# Side-chain replacements in a minibinder for a bacterial response regulatory domain

The target is a bacterial response regulatory domain-containing protein.

Target sequence: MTASDTNRVRQSVVLLIAESPAASRELGEAIEALGCMCHAVHDLAQAENILTHYAPDCVVMNYATPDGHGAELIGLLRRRMMHKRTPIVLITGEITEVELERAIMHGIYAYLAKPFRVEELQRLVGAAIADYHTARLRKP

Starting binder sequence: MPSKKEKRKLLIKLMIELWENMDDPEAKRKIIEQAAEVASEFKDKYADEIRELLSNGASPTEVVRILIEMYQDLRKE

Computed backbone of the complex, before any changes:
Amino acid sequence: MTASDTNRVRQSVVLLIAESPAASRELGEAIEALGCMCHAVHDLAQAENILTHYAPDCVVMNYATPDGHGAELIGLLRRRMMHKRTPIVLITGEITEVELERAIMHGIYAYLAKPFRVEELQRLVGAAIADYHTARLRKP
Amino acid sequence: MPSKKEKRKLLIKLMIELWENMDDPEAKRKIIEQAAEVASEFKDKYADEIRELLSNGASPTEVVRILIEMYQDLRKE
Repeated sequence: MTASDTNRVRQSVVLLIAESPAASRELGEAIEALGCMCHAVHDLAQAENILTHYAPDCVVMNYATPDGHGAELIGLLRRRMMHKRTPIVLITGEITEVELERAIMHGIYAYLAKPFRVEELQRLVGAAIADYHTARLRKP
Repeated sequence: MPSKKEKRKLLIKLMIELWENMDDPEAKRKIIEQAAEVASEFKDKYADEIRELLSNGASPTEVVRILIEMYQDLRKE
């Protein structure tokens, strides 16, 4: 789906959760190149508040915790979401089998380990949005 | 045949191996081929999707997505 293809339908919205504006700039540009609106936040409390009141089409989480609690944060966000099936794409550094399993149990759509190419993120986000929209159309 | 717990562990291991071998095209292809064989024990659609990805350039991130979906299916049973 290109930007021109989305002009006749509502533009897809991606919530990007990143530690800082610098950490989010390249990722946000890559997401917007898909034709999406990217809403970047850098505060987990702000992300939780937004998700309680607004349903993006995809969440991209590029957020490290000092304690390695990434999987637990996904659980917190999932519990706050208006739509429990909103896809979450997790970006992180090295991850153990235990941490990956926990993230999957909290319902991530996909996992993207650093280092990665921007095109990989774009394909994953595009697929997540497409799958999400397809599931909503088929849902009785 | 492996138990559901053993199948879940295998899926997690395949995901990690794909990431660890992203810079080795031949290792990556072999791991994705193994993923397709595992997927044939789940649903034909998963095996078909993984094999199609192999034909189109073997995207490991998309294969991982399918492996995640397969894991979720095991949890529902």

Every structure and every effect on binding described here is a computational prediction rather than a measurement.

## Design 1: arginine 65 to tryptophan, tyrosine 71 to glutamine, glutamine 72 to phenylalanine, arginine 75 to tyrosine

Predicted affinity decreases sharply against the parent, here the starting binder, and no reliable pose emerges. All four replacements lie in binder helix 4. In the parent, Arg65 forms a salt bridge with target Asp131, Tyr71 hydrogen-bonds to target Glu101, and Gln72 and Arg75 bond to the target backbone at Ile104 and Met105. Disturbing these together may leave the helix poorly anchored.

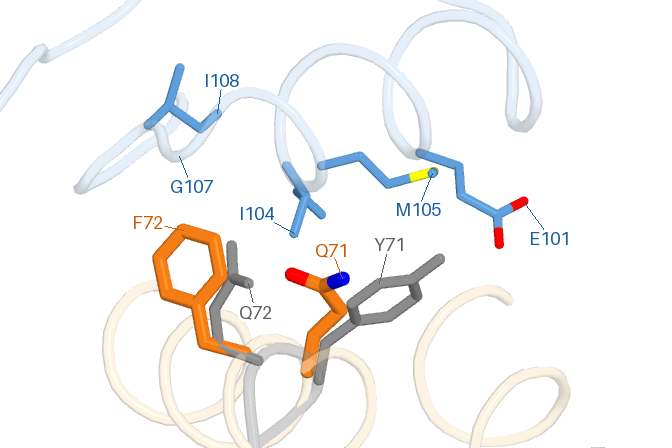
Tyrosine 71 to glutamine and glutamine 72 to phenylalanine, overlaid on the parent's pose near target Glu101, Ile104 and Met105, with old side chains gray, new ones orange and target residues blue. These views use one predicted model apiece and draw its polar contacts as dashes; the description keeps to bonds found in a majority of the models.

## Design 2: serine 59 to isoleucine, glutamine 72 to arginine

Predicted affinity is essentially unchanged, so the parent stays. The binder's new loop residue Ile59 rests against target Glu120 and Arg123. Its Arg72 keeps the backbone hydrogen bond to target Ile104 and adds one to Ile108. Binder Glu62 gains a salt bridge with target Arg123, while binder Arg75 loses its backbone bond, so gains and losses may offset each other.

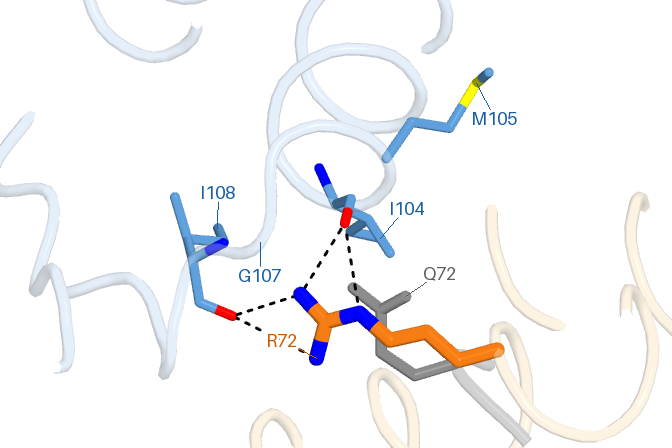
Glutamine 72 to arginine, beside target Ile104, Gly107 and Ile108.

## Design 3: tryptophan 19 to tyrosine, arginine 65 to phenylalanine, isoleucine 68 to phenylalanine, tyrosine 71 to histidine

This set brings a large decrease in predicted affinity, with no dependable placement of the binder. The parent's Trp19 touches target Ala113, and its Ile68 fits against target Ile104, Ile108 and Ala110. A ring at 68 might crowd that nonpolar patch, and Phe65 cannot form a salt bridge, but the effects cannot be separated.

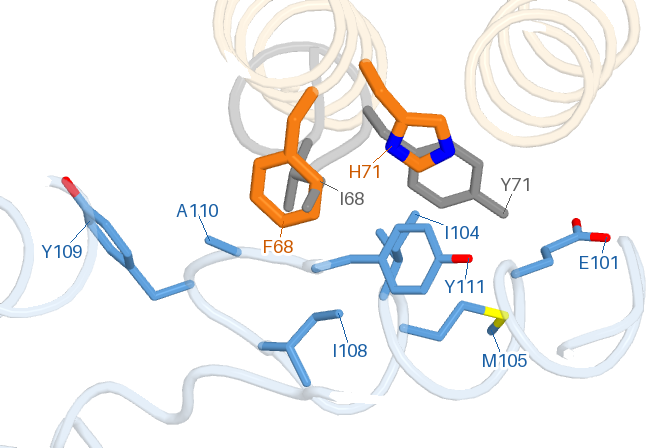
Isoleucine 68 to phenylalanine and tyrosine 71 to histidine, near target Glu101, Ile104 and Ala110.

## Design 4: isoleucine 12 to phenylalanine, tyrosine 71 to lysine

Predicted affinity decreases steeply, and the pose becomes uncertain. In the parent, Ile12 of helix 1 lies against target Glu97, Leu100 and Glu101, while Tyr71 covers Glu101, Ile104 and Met105 on the same target helix. Lysine could in principle pair with a glutamate, but it lacks the ring's broad surface. Phenylalanine may also be too bulky at 12.

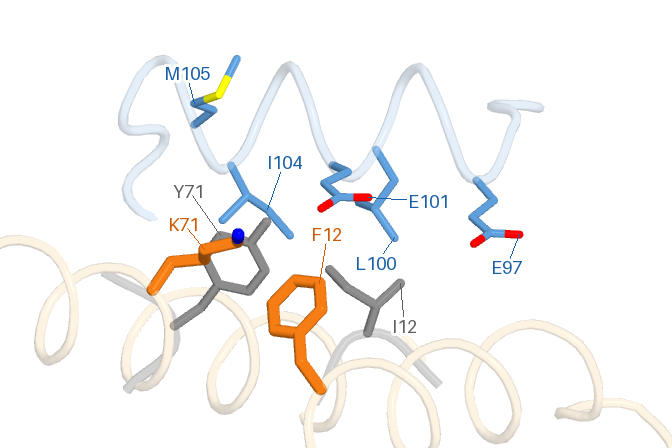
Tyrosine 71 to lysine and isoleucine 12 to phenylalanine, along the target stretch from Glu97 to Met105.

## Design 5: isoleucine 12 to tyrosine, isoleucine 16 to valine, isoleucine 68 to valine, arginine 75 to tryptophan

Together these decrease predicted affinity. Binder Tyr12 gains a hydrogen bond to the backbone of target Ile95, but the shorter Val16 leaves target Leu100, and Val68 retains only target Ile104. Binder Trp75 touches target Met105 without bonding to it, and binder Tyr71 loses its bond to target Glu101. The thinner nonpolar packing probably outweighs the gains.

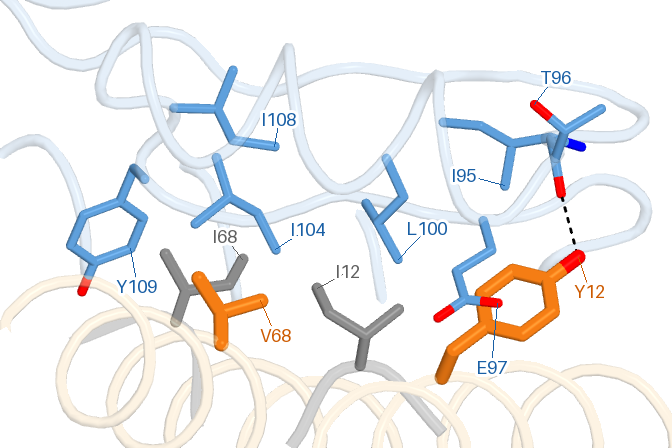
Isoleucine 12 to tyrosine and isoleucine 68 to valine, with target Ile95, Leu100 and Ile104.

## Design 6: lysine 9 to serine, isoleucine 12 to glutamine, isoleucine 16 to valine, arginine 65 to phenylalanine

The result is a large decrease in predicted affinity and no trustworthy pose. The parent's Lys9 only grazes target Glu101, but its Ile12 and Ile16 both cover target Leu100. Making one polar and shortening the other plausibly weakens that cover, just as binder position 65 loses the charge that pairs with target Asp131.

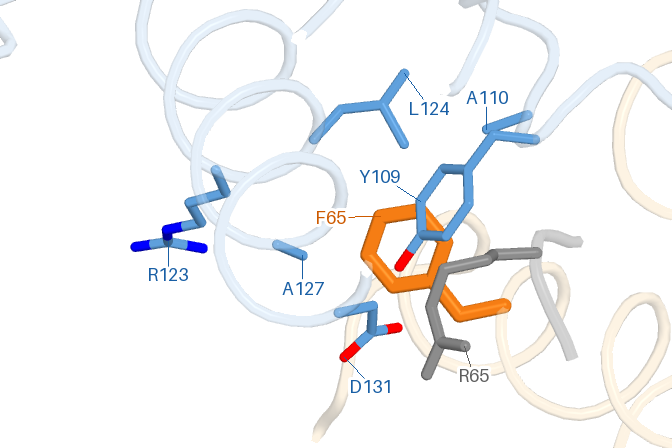
Arginine 65 to phenylalanine, near target Tyr109 and Asp131.

## Design 7: threonine 61 to leucine, glutamate 62 to proline

Predicted affinity decreases greatly, and the binder finds no settled position. Near the start of the parent's helix 4, Thr61 sits against target Leu124, and Glu62 brushes target Arg123. Leucine may need more room than the site offers, and proline may distort the local backbone.

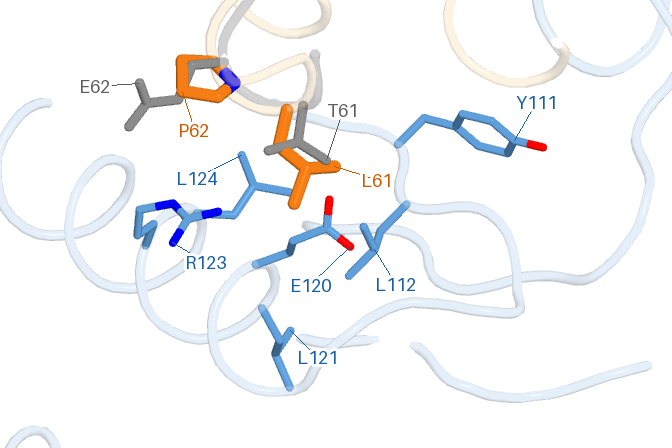
Threonine 61 to leucine and glutamate 62 to proline, overlaid on the parent's pose by target Glu120, Arg123 and Leu124.

## Design 8: isoleucine 12 to arginine, methionine 22 to lysine, threonine 61 to asparagine, isoleucine 68 to valine

Here predicted affinity decreases. Binder Arg12 moves from the target's Leu100 region to Met105, and binder Val68 trades its former nonpolar partners for target Tyr109. Binder Asn61 makes hydrogen bonds to target Ala113 and Glu120, while Lys22 hardly reaches the target. With binder Met15 also leaving target Leu100, the binder appears to shift, gaining polar contacts at the expense of nonpolar ones.

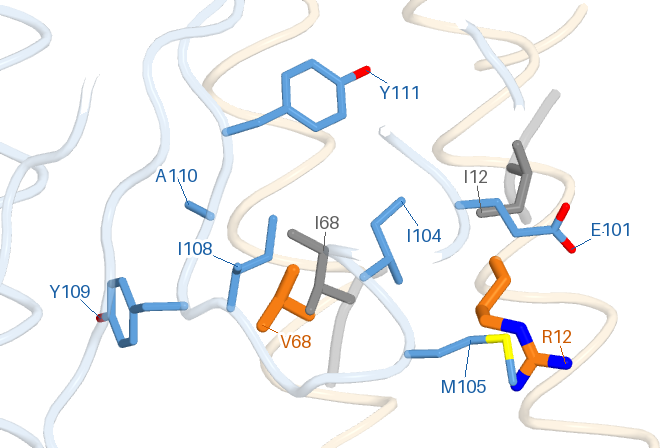
Isoleucine 12 to arginine and isoleucine 68 to valine, near target Ile104, Met105 and Tyr109.

## Design 9: isoleucine 16 to phenylalanine, arginine 65 to glutamate, glutamine 72 to lysine, arginine 75 to glycine

A severe decrease in predicted affinity follows, without a credible pose. Binder Glu65 would put a negative charge near target Asp131, and Gly75 has no side chain to meet target Met105. Binder Phe16 may also fit target Leu100 less well than isoleucine does. Any of these could contribute.

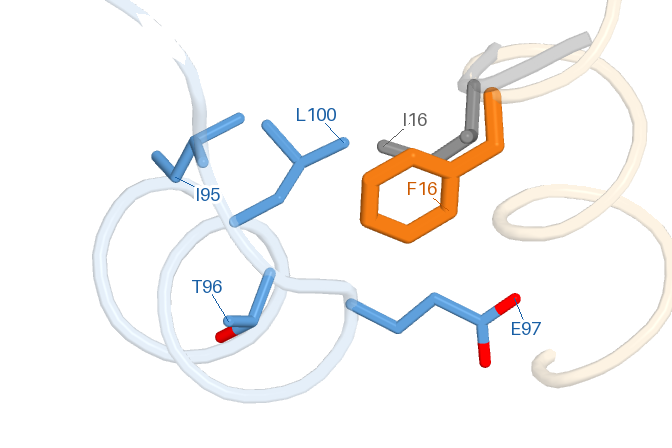
Isoleucine 16 to phenylalanine, overlaid on the parent's pose beside target Glu97 and Leu100.

## Design 10: isoleucine 16 to alanine, tyrosine 71 to serine

With this pair, predicted affinity decreases. Binder Ala16 touches target Glu97 instead of Leu100. Binder Ser71 only skims target Ile104, giving up the tyrosine's contacts with Glu101 and Met105. Serine keeps a hydroxyl, but it is probably too short to stand in for the ring.

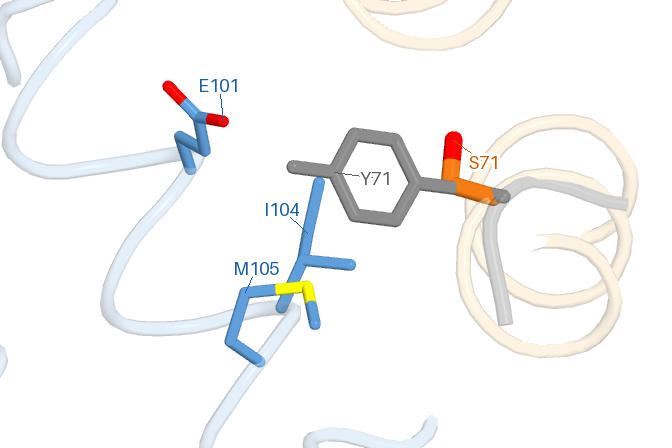
Tyrosine 71 to serine, opposite target Glu101, Ile104 and Met105.

## Design 11: isoleucine 12 to valine, methionine 22 to lysine

Predicted affinity increases greatly, and this design becomes the parent. Binder Val12 keeps the isoleucine's contacts with target Glu97, Leu100 and Glu101, while Lys22, in a binder loop, just reaches target Pro115. Binder Gln72 now also lies against target Ile104 and bonds to the backbone of Ile108. A smaller residue at 12 may let the helices seat better, but neither replacement is isolated, and the contacts hardly explain so large a gain.

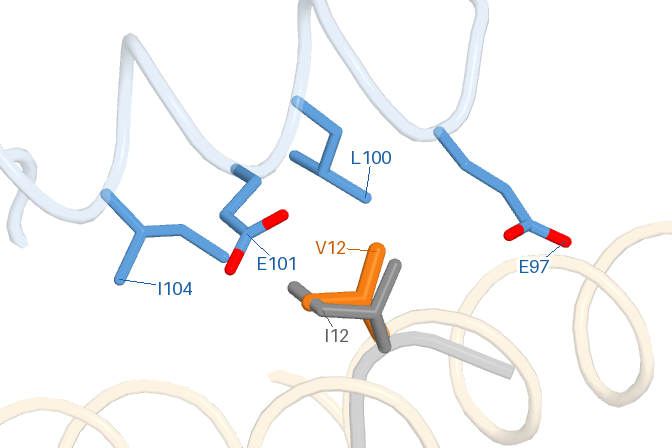
Isoleucine 12 to valine, among target Glu97, Leu100 and Glu101.

## Design 12: threonine 61 to isoleucine, valine 64 to arginine

Against the new parent, predicted affinity decreases sharply. The parent's Thr61 touches target Leu112 and Leu124 and hydrogen-bonds to Glu120, whereas Ile61 loses both the bond and the Leu112 contact. Binder Arg64 still meets target Tyr111, as valine does, but its length and charge may be costly in a site suited to a compact nonpolar group.

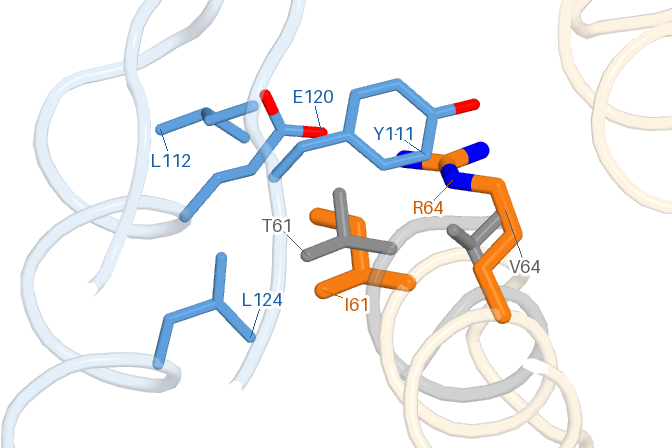
Threonine 61 to isoleucine and valine 64 to arginine, with target Tyr111, Leu112, Glu120 and Leu124.

## Design 13: threonine 61 to isoleucine, glutamine 72 to glutamate

Predicted affinity decreases. Binder Ile61 keeps its target neighbors but has no hydroxyl for Glu120. Binder Glu72 loses the backbone bonds to target Ile104 and Ile108, and binder Arg75 loses its bond to target Met105. The change at 72 makes chemical sense, since glutamine can donate hydrogen bonds to backbone carbonyls and charged glutamate cannot.

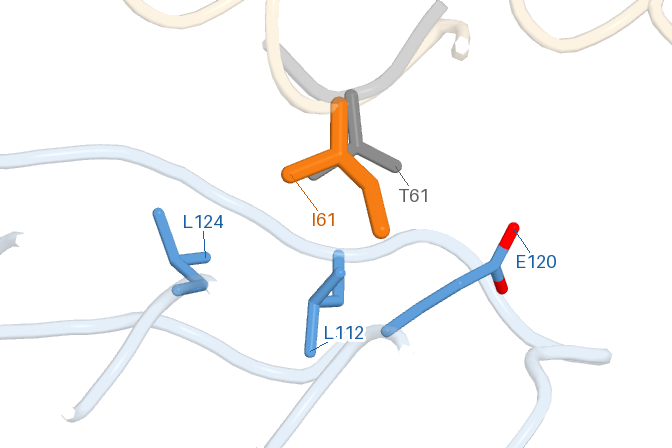
Threonine 61 to isoleucine, beside target Leu112, Glu120 and Leu124.

## Design 14: valine 12 to alanine, glutamate 62 to lysine

Predicted affinity holds about steady, and the parent is retained. Binder Ala12 touches only target Glu101, and Lys62 has no lasting target partner. Elsewhere, binder Met15 engages target Tyr111, and binder Lys22 forms a salt bridge with target Glu120. These additions may compensate for the reduced packing at 12.

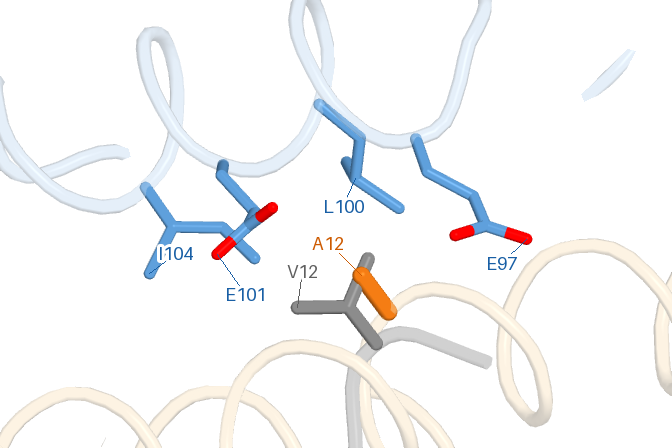
Valine 12 to alanine, near target Glu97, Leu100 and Glu101.

## Design 15: lysine 13 to arginine, tryptophan 19 to glutamate, aspartate 23 to tyrosine, methionine 70 to leucine

These replacements increase predicted affinity, and all four carry forward into the new parent. Binder Arg13 sits more fully against target Glu97. Binder Glu19 keeps the tryptophan's contact with target Ala113, adds a bond to its backbone and reaches Tyr111. Where Asp23 has no steady partner, binder Tyr23 lies against target Arg117 and Glu120, hydrogen-bonding to the backbone of the first and to the second.

Binder Lys22 joins in, bonding to the backbone of target Ala113 and pairing with Glu120, while Leu70 stays off the interface. The extended polar network is a likely source of the gain, although no single replacement can be credited.

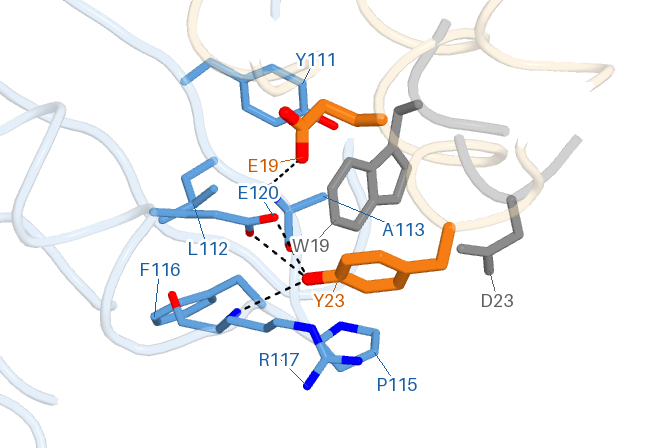
Tryptophan 19 to glutamate and aspartate 23 to tyrosine, with target Tyr111, Ala113, Arg117 and Glu120.

## Design 16: lysine 5 to glutamate, glutamate 37 to serine

There is no appreciable change in predicted affinity, and neither replacement is kept. These positions, in binder helices 1 and 2, make no sustained target contact before or after, which probably explains why altering their charges matters so little.

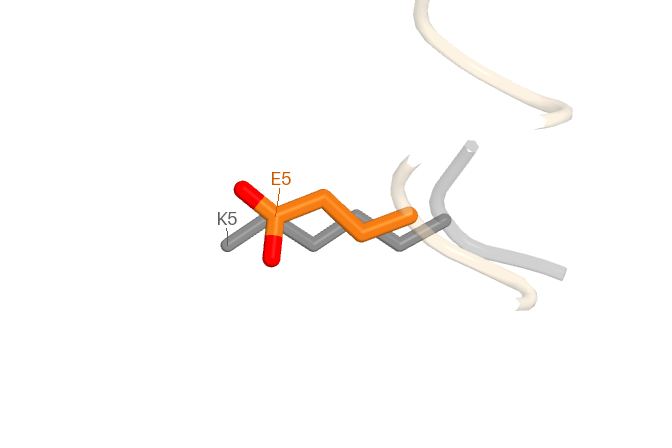
Lysine 5 to glutamate, with no target residue close enough to draw.

## Design 17: valine 12 to serine, methionine 15 to glutamine, lysine 22 to methionine, arginine 65 to histidine

Predicted affinity decreases heavily, leaving the pose unresolved. The parent's Val12 and Met15 cover target Leu100, and Met15 also reaches target Ile104, so polar replacements probably suit them poorly. Binder Met22 cannot reproduce the lysine's salt bridge or backbone bonds, and His65 alters the residue resting on target Tyr109.

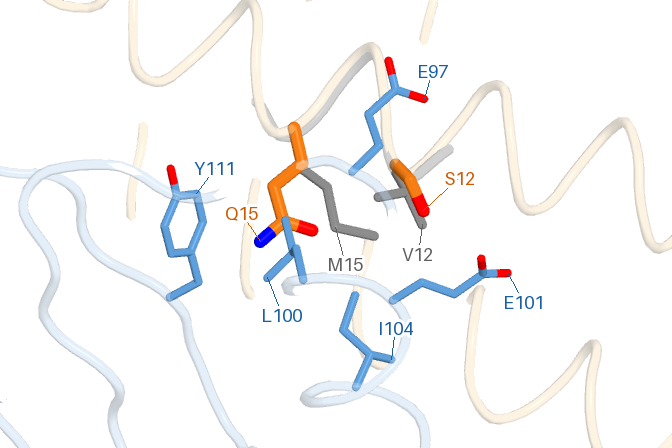
Valine 12 to serine and methionine 15 to glutamine, overlaid on the parent's pose near target Leu100 and Ile104.

## Design 18: lysine 9 to histidine, lysine 22 to arginine

The pair causes a large decrease in predicted affinity. Binder His9 makes a hydrogen bond to target Glu101 where lysine forms a salt bridge. Binder Arg22 preserves the bonds to target Ala113, Pro115 and Glu120 and adds contact with Phe116. However, binder Glu19 loses its backbone bond to target Ala113, and binder Tyr23 comes away from target Arg117. The larger arginine head may displace these neighbors, though the weaker pairing at 9 could also matter.

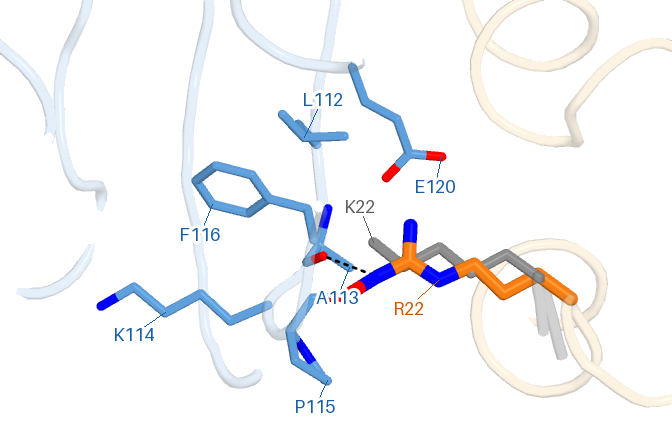
Lysine 22 to arginine, among target Ala113, Pro115, Phe116 and Glu120.

## Design 19: arginine 13 to lysine, arginine 75 to lysine

Predicted affinity stays about level, so the parent stands. Binder Lys13 still lies against target Glu97, while Lys75 makes only a glancing contact with target Met105. Both replacements preserve the positive charge, and neither position seems to need arginine specifically.

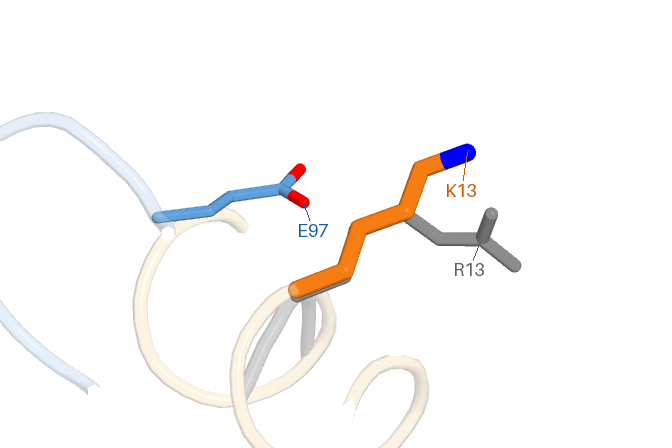
Arginine 13 to lysine, beside target Glu97.

## The final binder

Design 15 is the best overall, with a confidently modelled interface and a large increase in predicted affinity over the start. It carries isoleucine 12 to valine, lysine 13 to arginine, tryptophan 19 to glutamate, methionine 22 to lysine, aspartate 23 to tyrosine and methionine 70 to leucine.

Final binder sequence: MPSKKEKRKLLVRLMIELEENKYDPEAKRKIIEQAAEVASEFKDKYADEIRELLSNGASPTEVVRILIELYQDLRKE

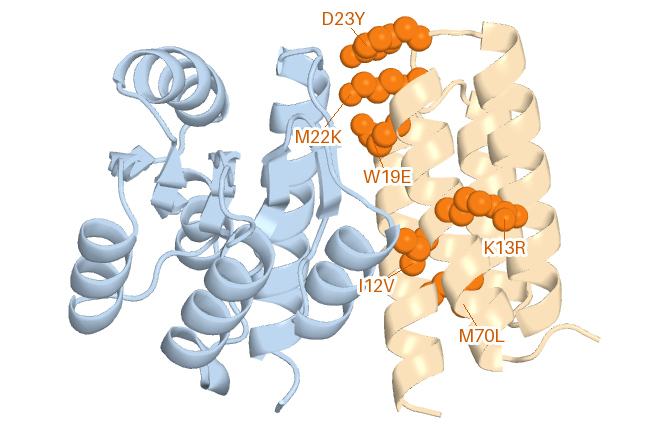
The whole final complex, with the target pale blue, the binder pale orange and side chains that differ from the start as orange spheres.

## What this target wants from a binder

The predictions favor close nonpolar packing around target Leu100 and Ile104, supplied by a small nonpolar residue at binder position 12, methionine at 15 and isoleucines at 16 and 68. On binder helix 4, they favor Tyr71 across target Glu101, Ile104 and Met105, a hydrogen-bond donor at 72 for the target backbone, compact Thr61 and Val64 against target Leu124 and Tyr111, and Arg65 against target Tyr109.

Polar contacts extend this core. Binder Lys9 pairs with target Glu101, and binder Glu19, Lys22 and Tyr23 together engage the target backbone from Ala113 to Arg117 and the side chain of Glu120.

The predictions disfavor designs with bulky or polar residues at binder position 12, a negative charge at 72, arginine at 22 or 64, or replacements at 16, 61, 65, 68 or 71. Because every design combines replacements, these preferences are inferences from groups of changes.